Interviewer: The target is an inorganic diphosphatase from Myxococcota: MDRRVEVVVEVPRFSPVKRGPSGAVEFISPLPAPFNYGSIPGTLAEDGEPRDVLLLGPRLPRGARGSGLVLGVVRFLDAGVPDPKVIAGERLGAFDRAQLEAFFHVYALAKRLAGRRPTRYEGFVAARDFAHIDALRL

The starting nanobody, numbered sequentially along its chain, is: EVQLVESGGGLVQPGGSLRLSCTASGMTYPIHAMGWYRQAPGNQRELAATIFRSGNTIYADSVKGRFTISRDKNTVYLQMNSLKPEDTAVYYCHLRLKLPPLYSLHYWGQGTQVTVSS

Predicted starting complex, target first:
């Protein structure tokens, strides 16, 4: 069940600034994430875009290609809509788990305070506990 | 300010048809997805159909082959054919705007009642 994926980084770990494809400032994050964010090239998610993924580990610059094992999925409810997040990395240690959970709890709180309800972190599901990892379309 | 204006609900006999529409305005970000969720009394709100900016669509298994979602710019339509009593619910227009990559904004319409009854 171990599956390694390549990740093209779009938003580096702890980045306060998001840039669009043209390099222009597109969005400034109010809460820096403790992970890199990107996508898995050559995949197609249900929305017709490459699969989004959160890559744990050291900060990588925008455009860099990182690699990691599919560790599992964060379950997240965002304004009433399930929005699961695929997590990749080498391992999910206790410290990494705590950072991840703290981030999503604070992110959910910020969204609830902005009137986006119901919004909550609903836990982490390890890759070995997925019935069908193929449903992630990796 | 983002607004969603829904129309098209009502009362219909089993086997009948309805067409829902929802127009979005006031967005400052591109539309990523529009669609319809439904909620029957005592149940959780569930996805009925979604259409993405790419043109890809998703349907709940319970409505496949009977419902057709389509979009013209900022307006989404749900054609509901061969309606069953089990389709009775409040149907909510859903709009998703996607800010990269963690930041989605979700908006909900006020809901329109669809009742399928003899």
């Amino acid at each position: 069940m171990d599956r390694r994926v390549e990740v093209v980084v779009e938003v580096p770990r702890f980045s306060p600034v998001k840039r669009g494809p043209s390099g222009a400032v597109e969005f400034i994050s109010p809460l820096p994430a403790p992970f890199n964010y990107g996508s898995i090239p050559g995949t197609l998610a249900e929305d017709g875009e490459p699969r989004d993924v959160l890559l744990l580990g050291p900060r990588l610059p925008r455009g860099a290609r990182g690699s990691g094992l599919v560790l599992g999925v964060v379950r997240f409810l965002d304004a009433g809509v399930p929005d699961p997040k695929v997590i990749a990395g080498e391992r999910l240690g206790a410290f990494d788990r705590a950072q991840l959970e703290a981030f999503f709890h604070v992110y959910a709180l910020a969204k609830r305070l902005a009137g986006r309800r119901p919004t909550r972190y609903e836990g982490f599901v390890a890759a070995r506990d997925f019935a069908h990892i193929d449903a992630l379309r990796l | 300010e983002v607004q969603l204006v829904e129309s098209g609900g009502g009362l219909v006999q089993p086997g009948g048809s309805l067409r829902l529409s929802c127009t979005a305005s006031g967005m400052t970000y591109p539309i990523h997805a529009m669609g319809w969720y439904r909620q029957a009394p005592g149940n959780q709100r569930e996805l009925a159909a979604t259409i993405f900016r790419s043109g890809n669509t998703i349907y709940a298994d319970s409505v496949k082959g009977r419902f057709t979602i389509s979009r013209d710019k900022n307006t989404v339509y749900l054609q509901m054919n061969s309606l069953k009593p089990e389709d009775t619910a409040v149907y909510y227009c859903h709009l998703r705007l996607k800010l990269p990559p963690l930041y989605s904004l979700h908006y909900w319409g006020q809901g329109t009642q669809v009742t399928v009854s003899s």

Designer: Every structure and binding outcome here is a model's prediction, not a laboratory measurement.

Interviewer: In CDR3, how does mutating tyrosine 103 to lysine and tyrosine 107 to leucine fare against the starting baseline?

Designer: It fares far worse in the prediction. Our Tyr103 lay against the target's Phe27, Ser29 and Tyr107, hydrogen bonding to Ser29, while our Tyr107 bonded to its Arg116. With both rings gone, the model cannot place the binder reliably.

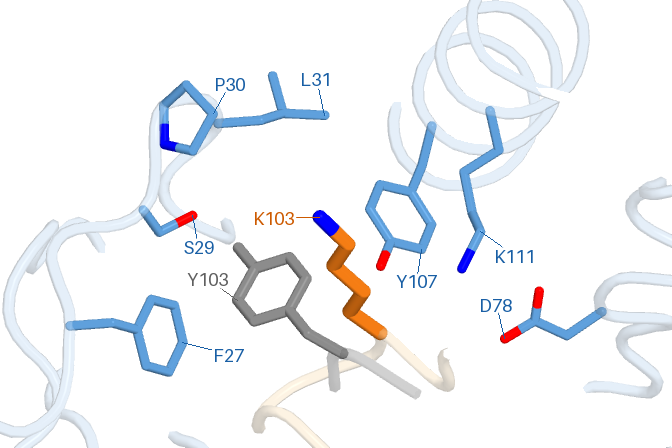
Tyrosine 103 to lysine near target Phe27, Ser29 and Tyr107, with the old side chain gray, the new one orange and target residues blue. The close-ups each come from a single predicted structure, whose polar contacts are dashed; the text follows the consensus of the predictions, so the two can differ.

Interviewer: Does tyrosine 103 to arginine, with serine 104 to alanine, weaken the interaction?

Designer: Yes, it is predicted to weaken greatly, again with no dependable pose. Ser104 bonded to target Lys111 through its backbone, which alanine also has. I suspect the positive charge at 103 suits its aromatic surroundings poorly, though neither mutant isolates it.

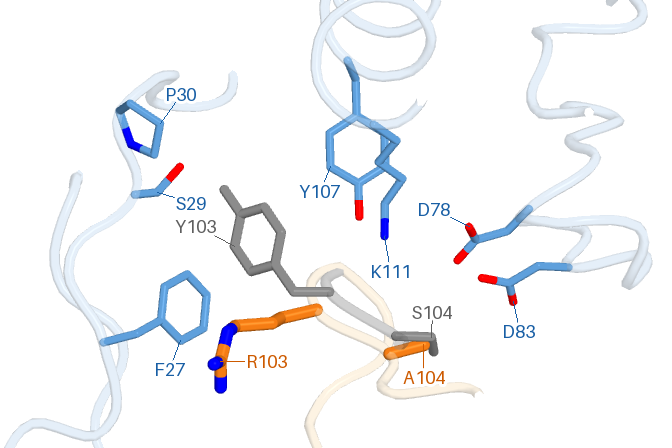
Tyrosine 103 to arginine and serine 104 to alanine, near target Phe27, Tyr107 and Lys111.

Interviewer: Would leucine 99 to phenylalanine plus tyrosine 103 to phenylalanine bind better or worse?

Designer: Neither; predicted binding is about the same. Residue 99 moves from the target's Phe27 to its Glu26. Phe103 gives up the Ser29 bond but rests against target Val17 and Tyr107, so the hydroxyl looks dispensable. The baseline stands.

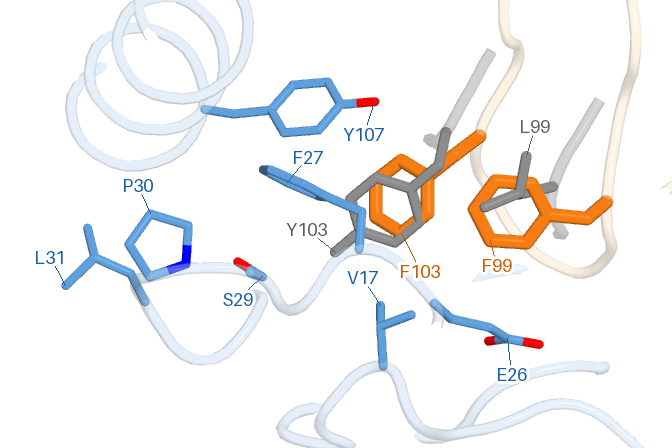
Tyrosine 103 to phenylalanine and leucine 99 to phenylalanine, near target Val17, Glu26, Phe27 and Tyr107.

Interviewer: How does tyrosine 107 to leucine fare alone?

Designer: It fares worse in the model. Leucine can neither hydrogen bond to target Arg116 nor offer it a flat ring, and it finds no lasting partner. Our His94 also loses target Val81, and our Leu102 loses target Tyr37.

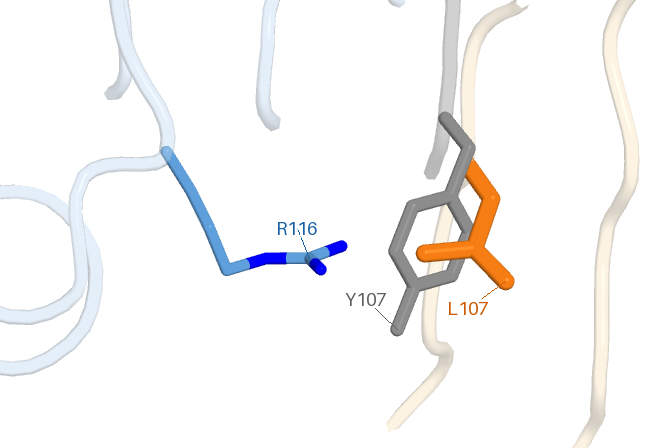
Tyrosine 107 to leucine, beside target Arg116.

Interviewer: Do arginine 96 to lysine and proline 101 to serine, both in CDR3, weaken the interaction?

Designer: No, the predicted interaction tightens, and this becomes the baseline. Arg96 only grazed target Asp83, and lysine makes no consistent contact. Ser101 keeps the proline's contact with target Val11 but loses those with Tyr37. Meanwhile, our Leu102 gains a backbone hydrogen bond to target Lys85, and our Asn56 settles against target Asp47. Removing proline may let the loop adjust, but I can't credit either mutation alone.

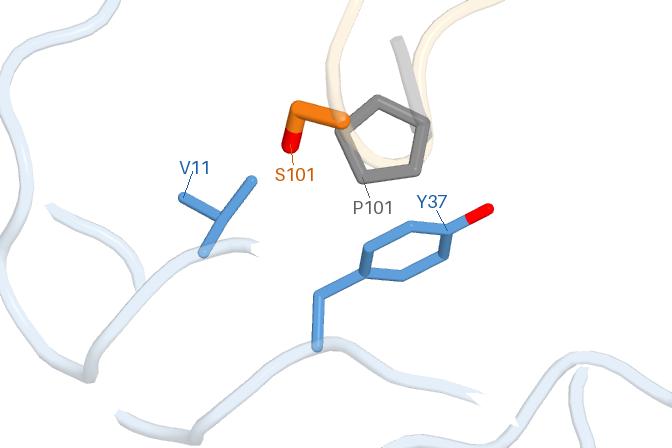
Proline 101 to serine, near target Val11 and Tyr37.

Interviewer: On this baseline, does tyrosine 107 to leucine bind better or worse?

Designer: Worse; predicted binding drops. Leucine only brushes target Arg116, and the hydrogen bond is gone. Our Tyr103 picks up a bond to target Ser29, which apparently doesn't compensate.

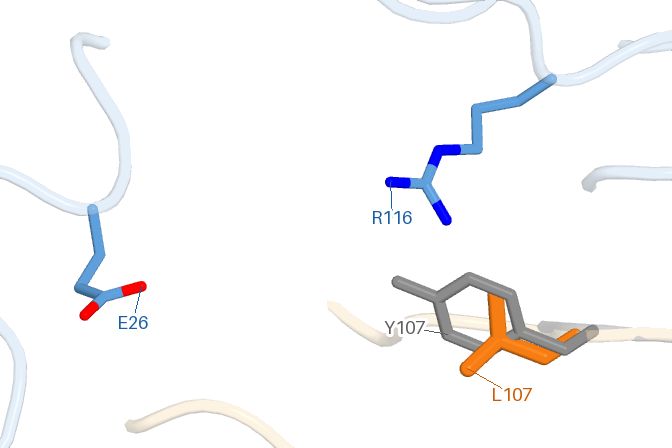
Tyrosine 107 to leucine, with target Glu26 and Arg116.

Interviewer: How does histidine 32 to tyrosine, in CDR1, compare?

Designer: It fares about equally in the prediction. Both rings lie against target Asp47 and hydrogen bond to it, so tyrosine seems to do the same job. We keep histidine.

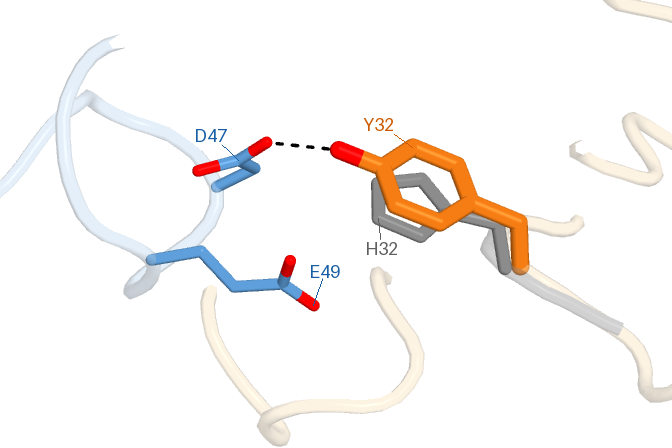
Histidine 32 to tyrosine, near target Asp47 and Glu49.

Interviewer: Does tyrosine 29 to phenylalanine in CDR1, with tyrosine 107 to serine, weaken the interaction?

Designer: Yes, the model predicts a weaker one. Tyr29 lay against target Gly20, Pro21 and Glu26, where phenylalanine doesn't stay. Serine is probably too short to reach target Arg116. Either loss could matter, despite new contacts from our CDR3 to target Lys18 and Pro30.

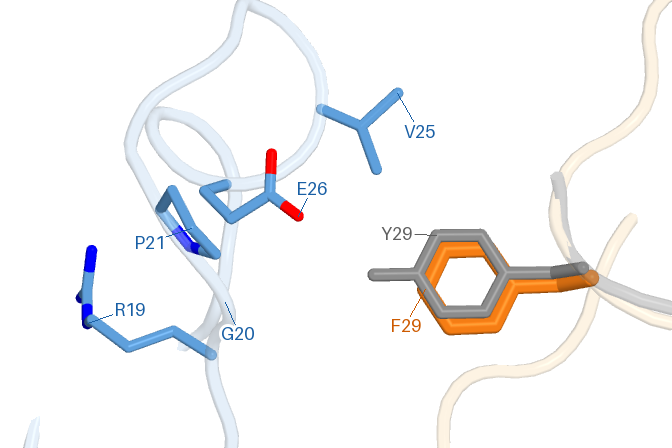
Tyrosine 29 to phenylalanine, near target Gly20, Pro21 and Glu26.

Interviewer: Is serine 101 to asparagine better or worse for binding?

Designer: Neither; it is predicted to be about the same, so serine stays. Asparagine lets go of target Val11, and our Leu102 loses its bond to target Lys85, while our Leu99 gains contact with target Glu26. Those contacts don't clearly explain the tie.

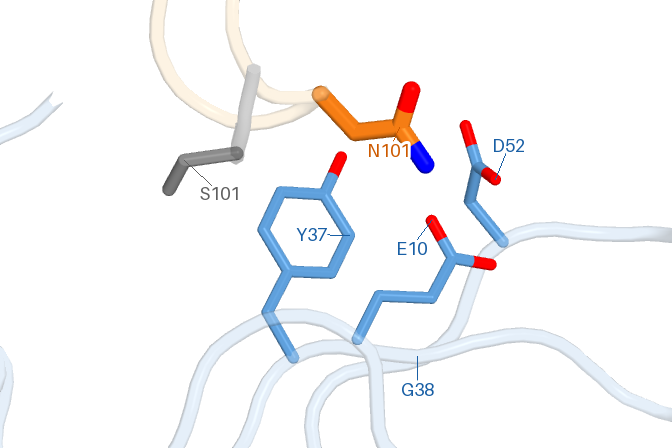
Serine 101 to asparagine near target Glu10, Tyr37 and Asp52, with the old binder laid onto the new pose.

Interviewer: How does serine 104 to glutamate fare together with tyrosine 107 to phenylalanine?

Designer: It fares worse in the model. Glu104 keeps the backbone bond to target Lys111 but brings a negative charge close to target Asp78 and Asp83. Phe107 still leans on target Arg116, without the hydroxyl needed to hydrogen bond. Both the repulsion and the lost bond are plausible causes.

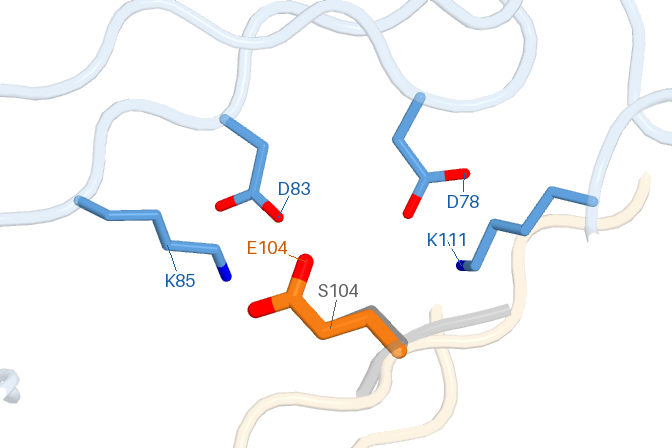
Serine 104 to glutamate, near target Asp78, Asp83, Lys85 and Lys111.

Interviewer: Does asparagine 56 to isoleucine in CDR2, with tyrosine 103 to valine, weaken the interaction?

Designer: No, the predicted interaction is essentially unaffected. Isoleucine loses the asparagine's bond to the backbone of target Glu46. Our Tyr103 sat against the target's Phe103 and Tyr107, whereas valine makes only glancing contacts. Our Leu102 trades target Phe35 and Lys85 for Glu10 and Val11, and our Leu105 reaches target Arg116, which may offset the losses. The baseline stays.

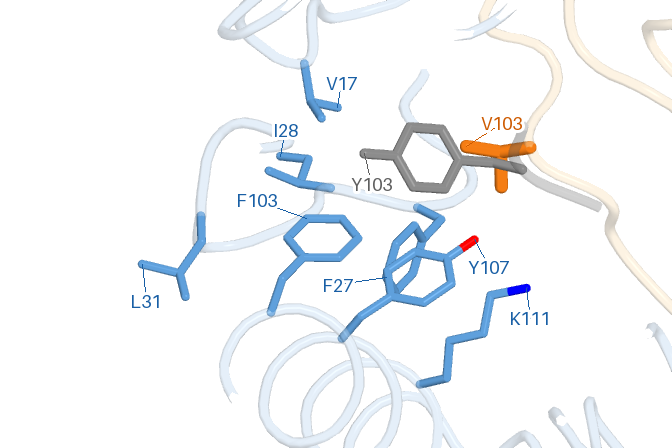
Tyrosine 103 to valine, near target Phe27, Phe103, Tyr107 and Lys111.

Interviewer: Would leucine 102 to phenylalanine plus histidine 106 to methionine bind better or worse?

Designer: Neither, by the prediction, so neither is kept. Leu102 occupies a hydrophobic pocket formed by the target's Phe35, Tyr37, Leu54 and Tyr107. Phenylalanine also reaches its Phe103 and Phe104. Met106 keeps target Asp78 and Val81 but loses Ala79. The pocket appears to accept a ring, though a gain could be masking a loss.

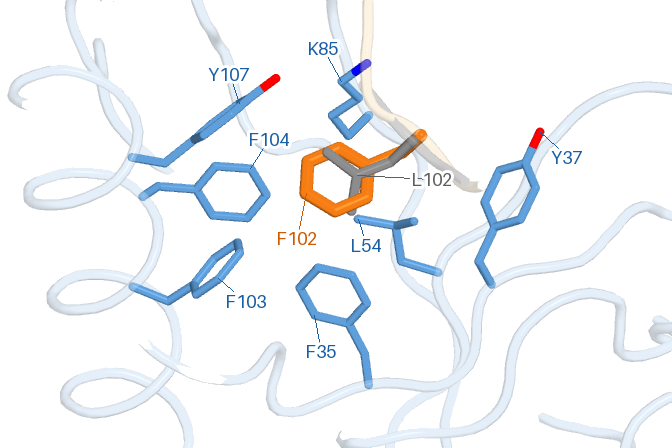
Leucine 102 to phenylalanine, among target Phe35, Tyr37, Leu54, Phe103, Phe104 and Tyr107.

Interviewer: How does lysine 98 to leucine in CDR3 fare with tyrosine 103 to tryptophan?

Designer: It fares far worse in the model. Leucine cannot form the lysine's salt bridge with target Asp52. Tryptophan spreads across target Phe27, Ser29, Pro30, Tyr107 and Lys111, but our Leu102 loses target Phe35 and Lys85, and our Asn56 loses its Glu46 bond. I suspect the missing salt bridge, though the bulky tryptophan could contribute.

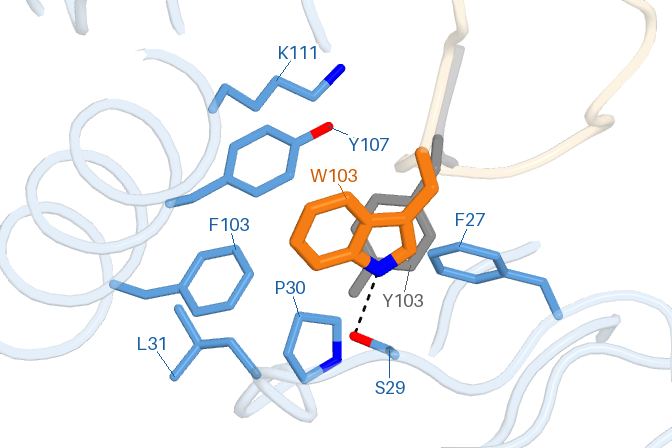
Tyrosine 103 to tryptophan, near target Phe27, Ser29, Pro30, Tyr107 and Lys111.

Interviewer: Do lysine 98 to tyrosine and serine 101 to tryptophan weaken the interaction?

Designer: Yes, it is predicted to weaken sharply, and no reliable pose emerges. The charge that paired with target Asp52 is gone again, and tryptophan may crowd the spot by target Val11. Their effects can't be separated.

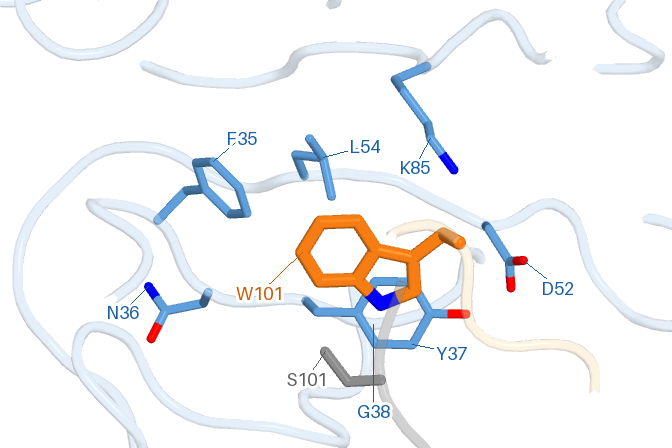
Serine 101 to tryptophan near target Phe35, Tyr37 and Asp52, with the mutant laid onto the earlier design's pose.

Interviewer: Is tyrosine 103 to valine with tyrosine 107 to tryptophan better or worse?

Designer: Neither; predicted binding is about level, and the baseline holds. The pose shifts, with Val103 skimming target Val17, Tyr107 and Lys111, and our Leu102 again moving toward target Glu10 and Val11. Trp107 only grazes target Arg116, so that hydrogen bond isn't essential in every pose.

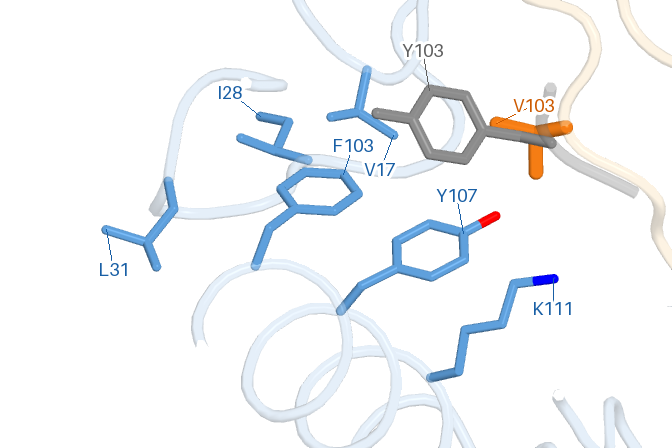
Tyrosine 103 to valine, near target Val17, Tyr107 and Lys111.

Interviewer: How does serine 101 to leucine fare with tyrosine 103 to phenylalanine?

Designer: It fares worse in the prediction. Leu101 touches target Lys18 as well as Val11, and our Phe103 sits against target Phe27 and Tyr107. Our Lys98 gains a salt bridge to target Glu49, but our Leu102 loses its Lys85 bond. Phenylalanine was tolerated earlier, so I tentatively suspect the hydrophobic bulk at 101.

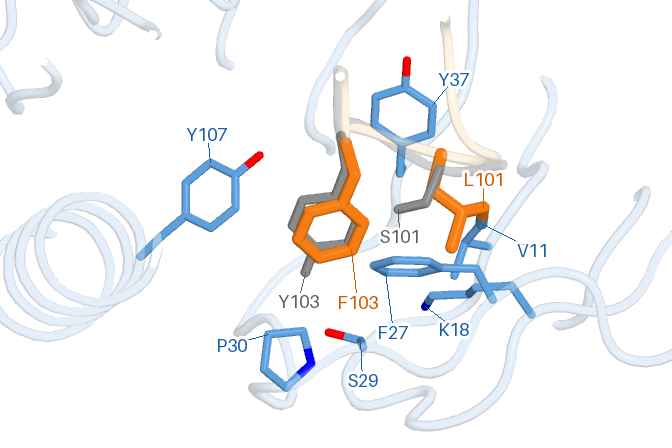
Tyrosine 103 to phenylalanine and serine 101 to leucine, near target Val11, Lys18, Phe27 and Tyr107.

Interviewer: Do leucine 102 to methionine and serine 104 to leucine weaken the interaction?

Designer: No, it tightens in the model, and this mutant becomes the baseline. Methionine keeps the pocket contacts and the backbone bond to target Lys85, and now also packs against the target's Lys85, Phe103 and Phe104. Its flexible chain may fit the pocket more closely. Leu104 retains the backbone bond to target Lys111 and lies against Asp83 without glutamate's charge. Our Lys98 also pairs with target Glu49, and our Leu105 meets target Arg116. The two mutations share the credit.

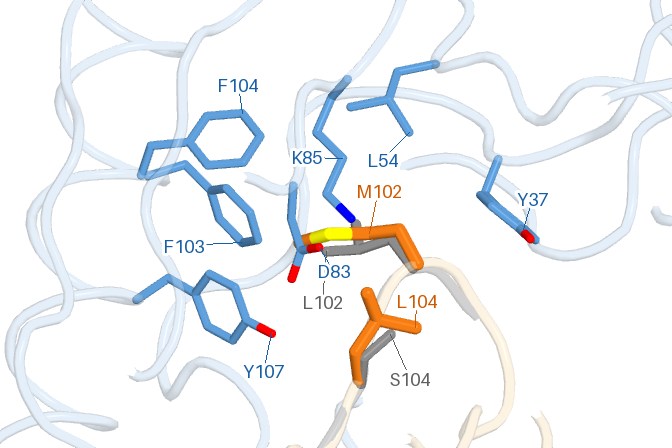
Leucine 102 to methionine and serine 104 to leucine, near target Tyr37, Asp83, Lys85, Phe103 and Phe104.

Interviewer: Does serine 54 to threonine, in CDR2, bind better or worse?

Designer: Better; predicted binding improves, and we keep it. Threonine preserves the hydrogen bond to the backbone of target Asp47 and adds packing against Asp47, Gly48 and Glu49, probably through its extra methyl group. Our Tyr29 gains a bond to the backbone of target Gly20, and our Lys98 exchanges the Glu49 salt bridge for a bond to target Tyr37.

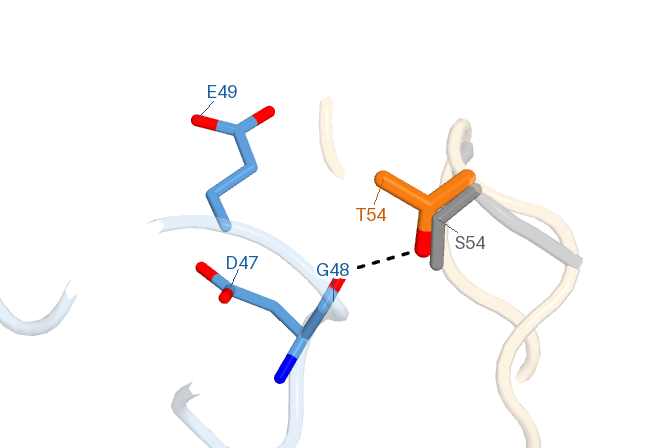
Serine 54 to threonine, beside target Asp47, Gly48 and Glu49.

Interviewer: Which design is best overall?

Designer: That last mutant, predicted to bind far better than the start. It carries serine 54 to threonine, arginine 96 to lysine, proline 101 to serine, leucine 102 to methionine and serine 104 to leucine.

Its sequence is: EVQLVESGGGLVQPGGSLRLSCTASGMTYPIHAMGWYRQAPGNQRELAATIFRTGNTIYADSVKGRFTISRDKNTVYLQMNSLKPEDTAVYYCHLKLKLPSMYLLHYWGQGTQVTVSS

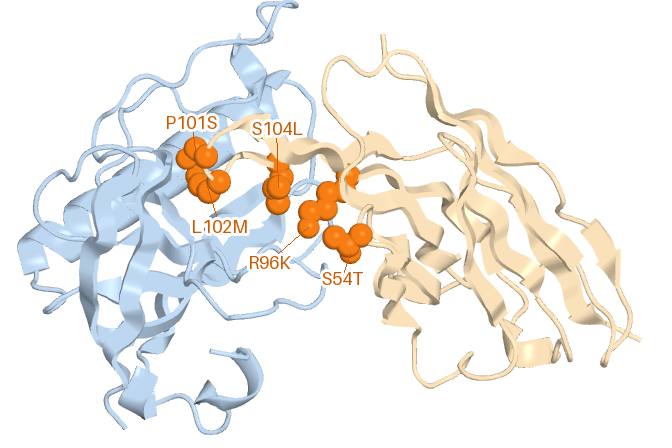
The whole final complex, with the target pale blue, the binder pale orange and side chains that differ from the start as orange spheres.

Interviewer: What does this target want from a binder?

Designer: In CDR3, the predictions favor a hydrophobic side chain such as methionine at 102, filling the target's aromatic pocket, and a small polar one at 101. They favor lysine at 98 for target Asp52, an uncharged residue such as leucine at 104, and tyrosine at 107 for target Arg116. Position 103 tolerates tyrosine, phenylalanine or valine.

Elsewhere, they favor a hydrogen-bonding ring at 32 and threonine at 54, which join our Phe52 and Asn56 around the target's acidic loop from Glu46 to Glu49. Our His106 and Trp108 cover the patch around target Val81.

The clearest thing to avoid is leucine at 107. The predictions also disfavor positive charge at 103, negative charge at 104, hydrophobic bulk at 101 and losing Lys98, though those warnings all come from paired mutations.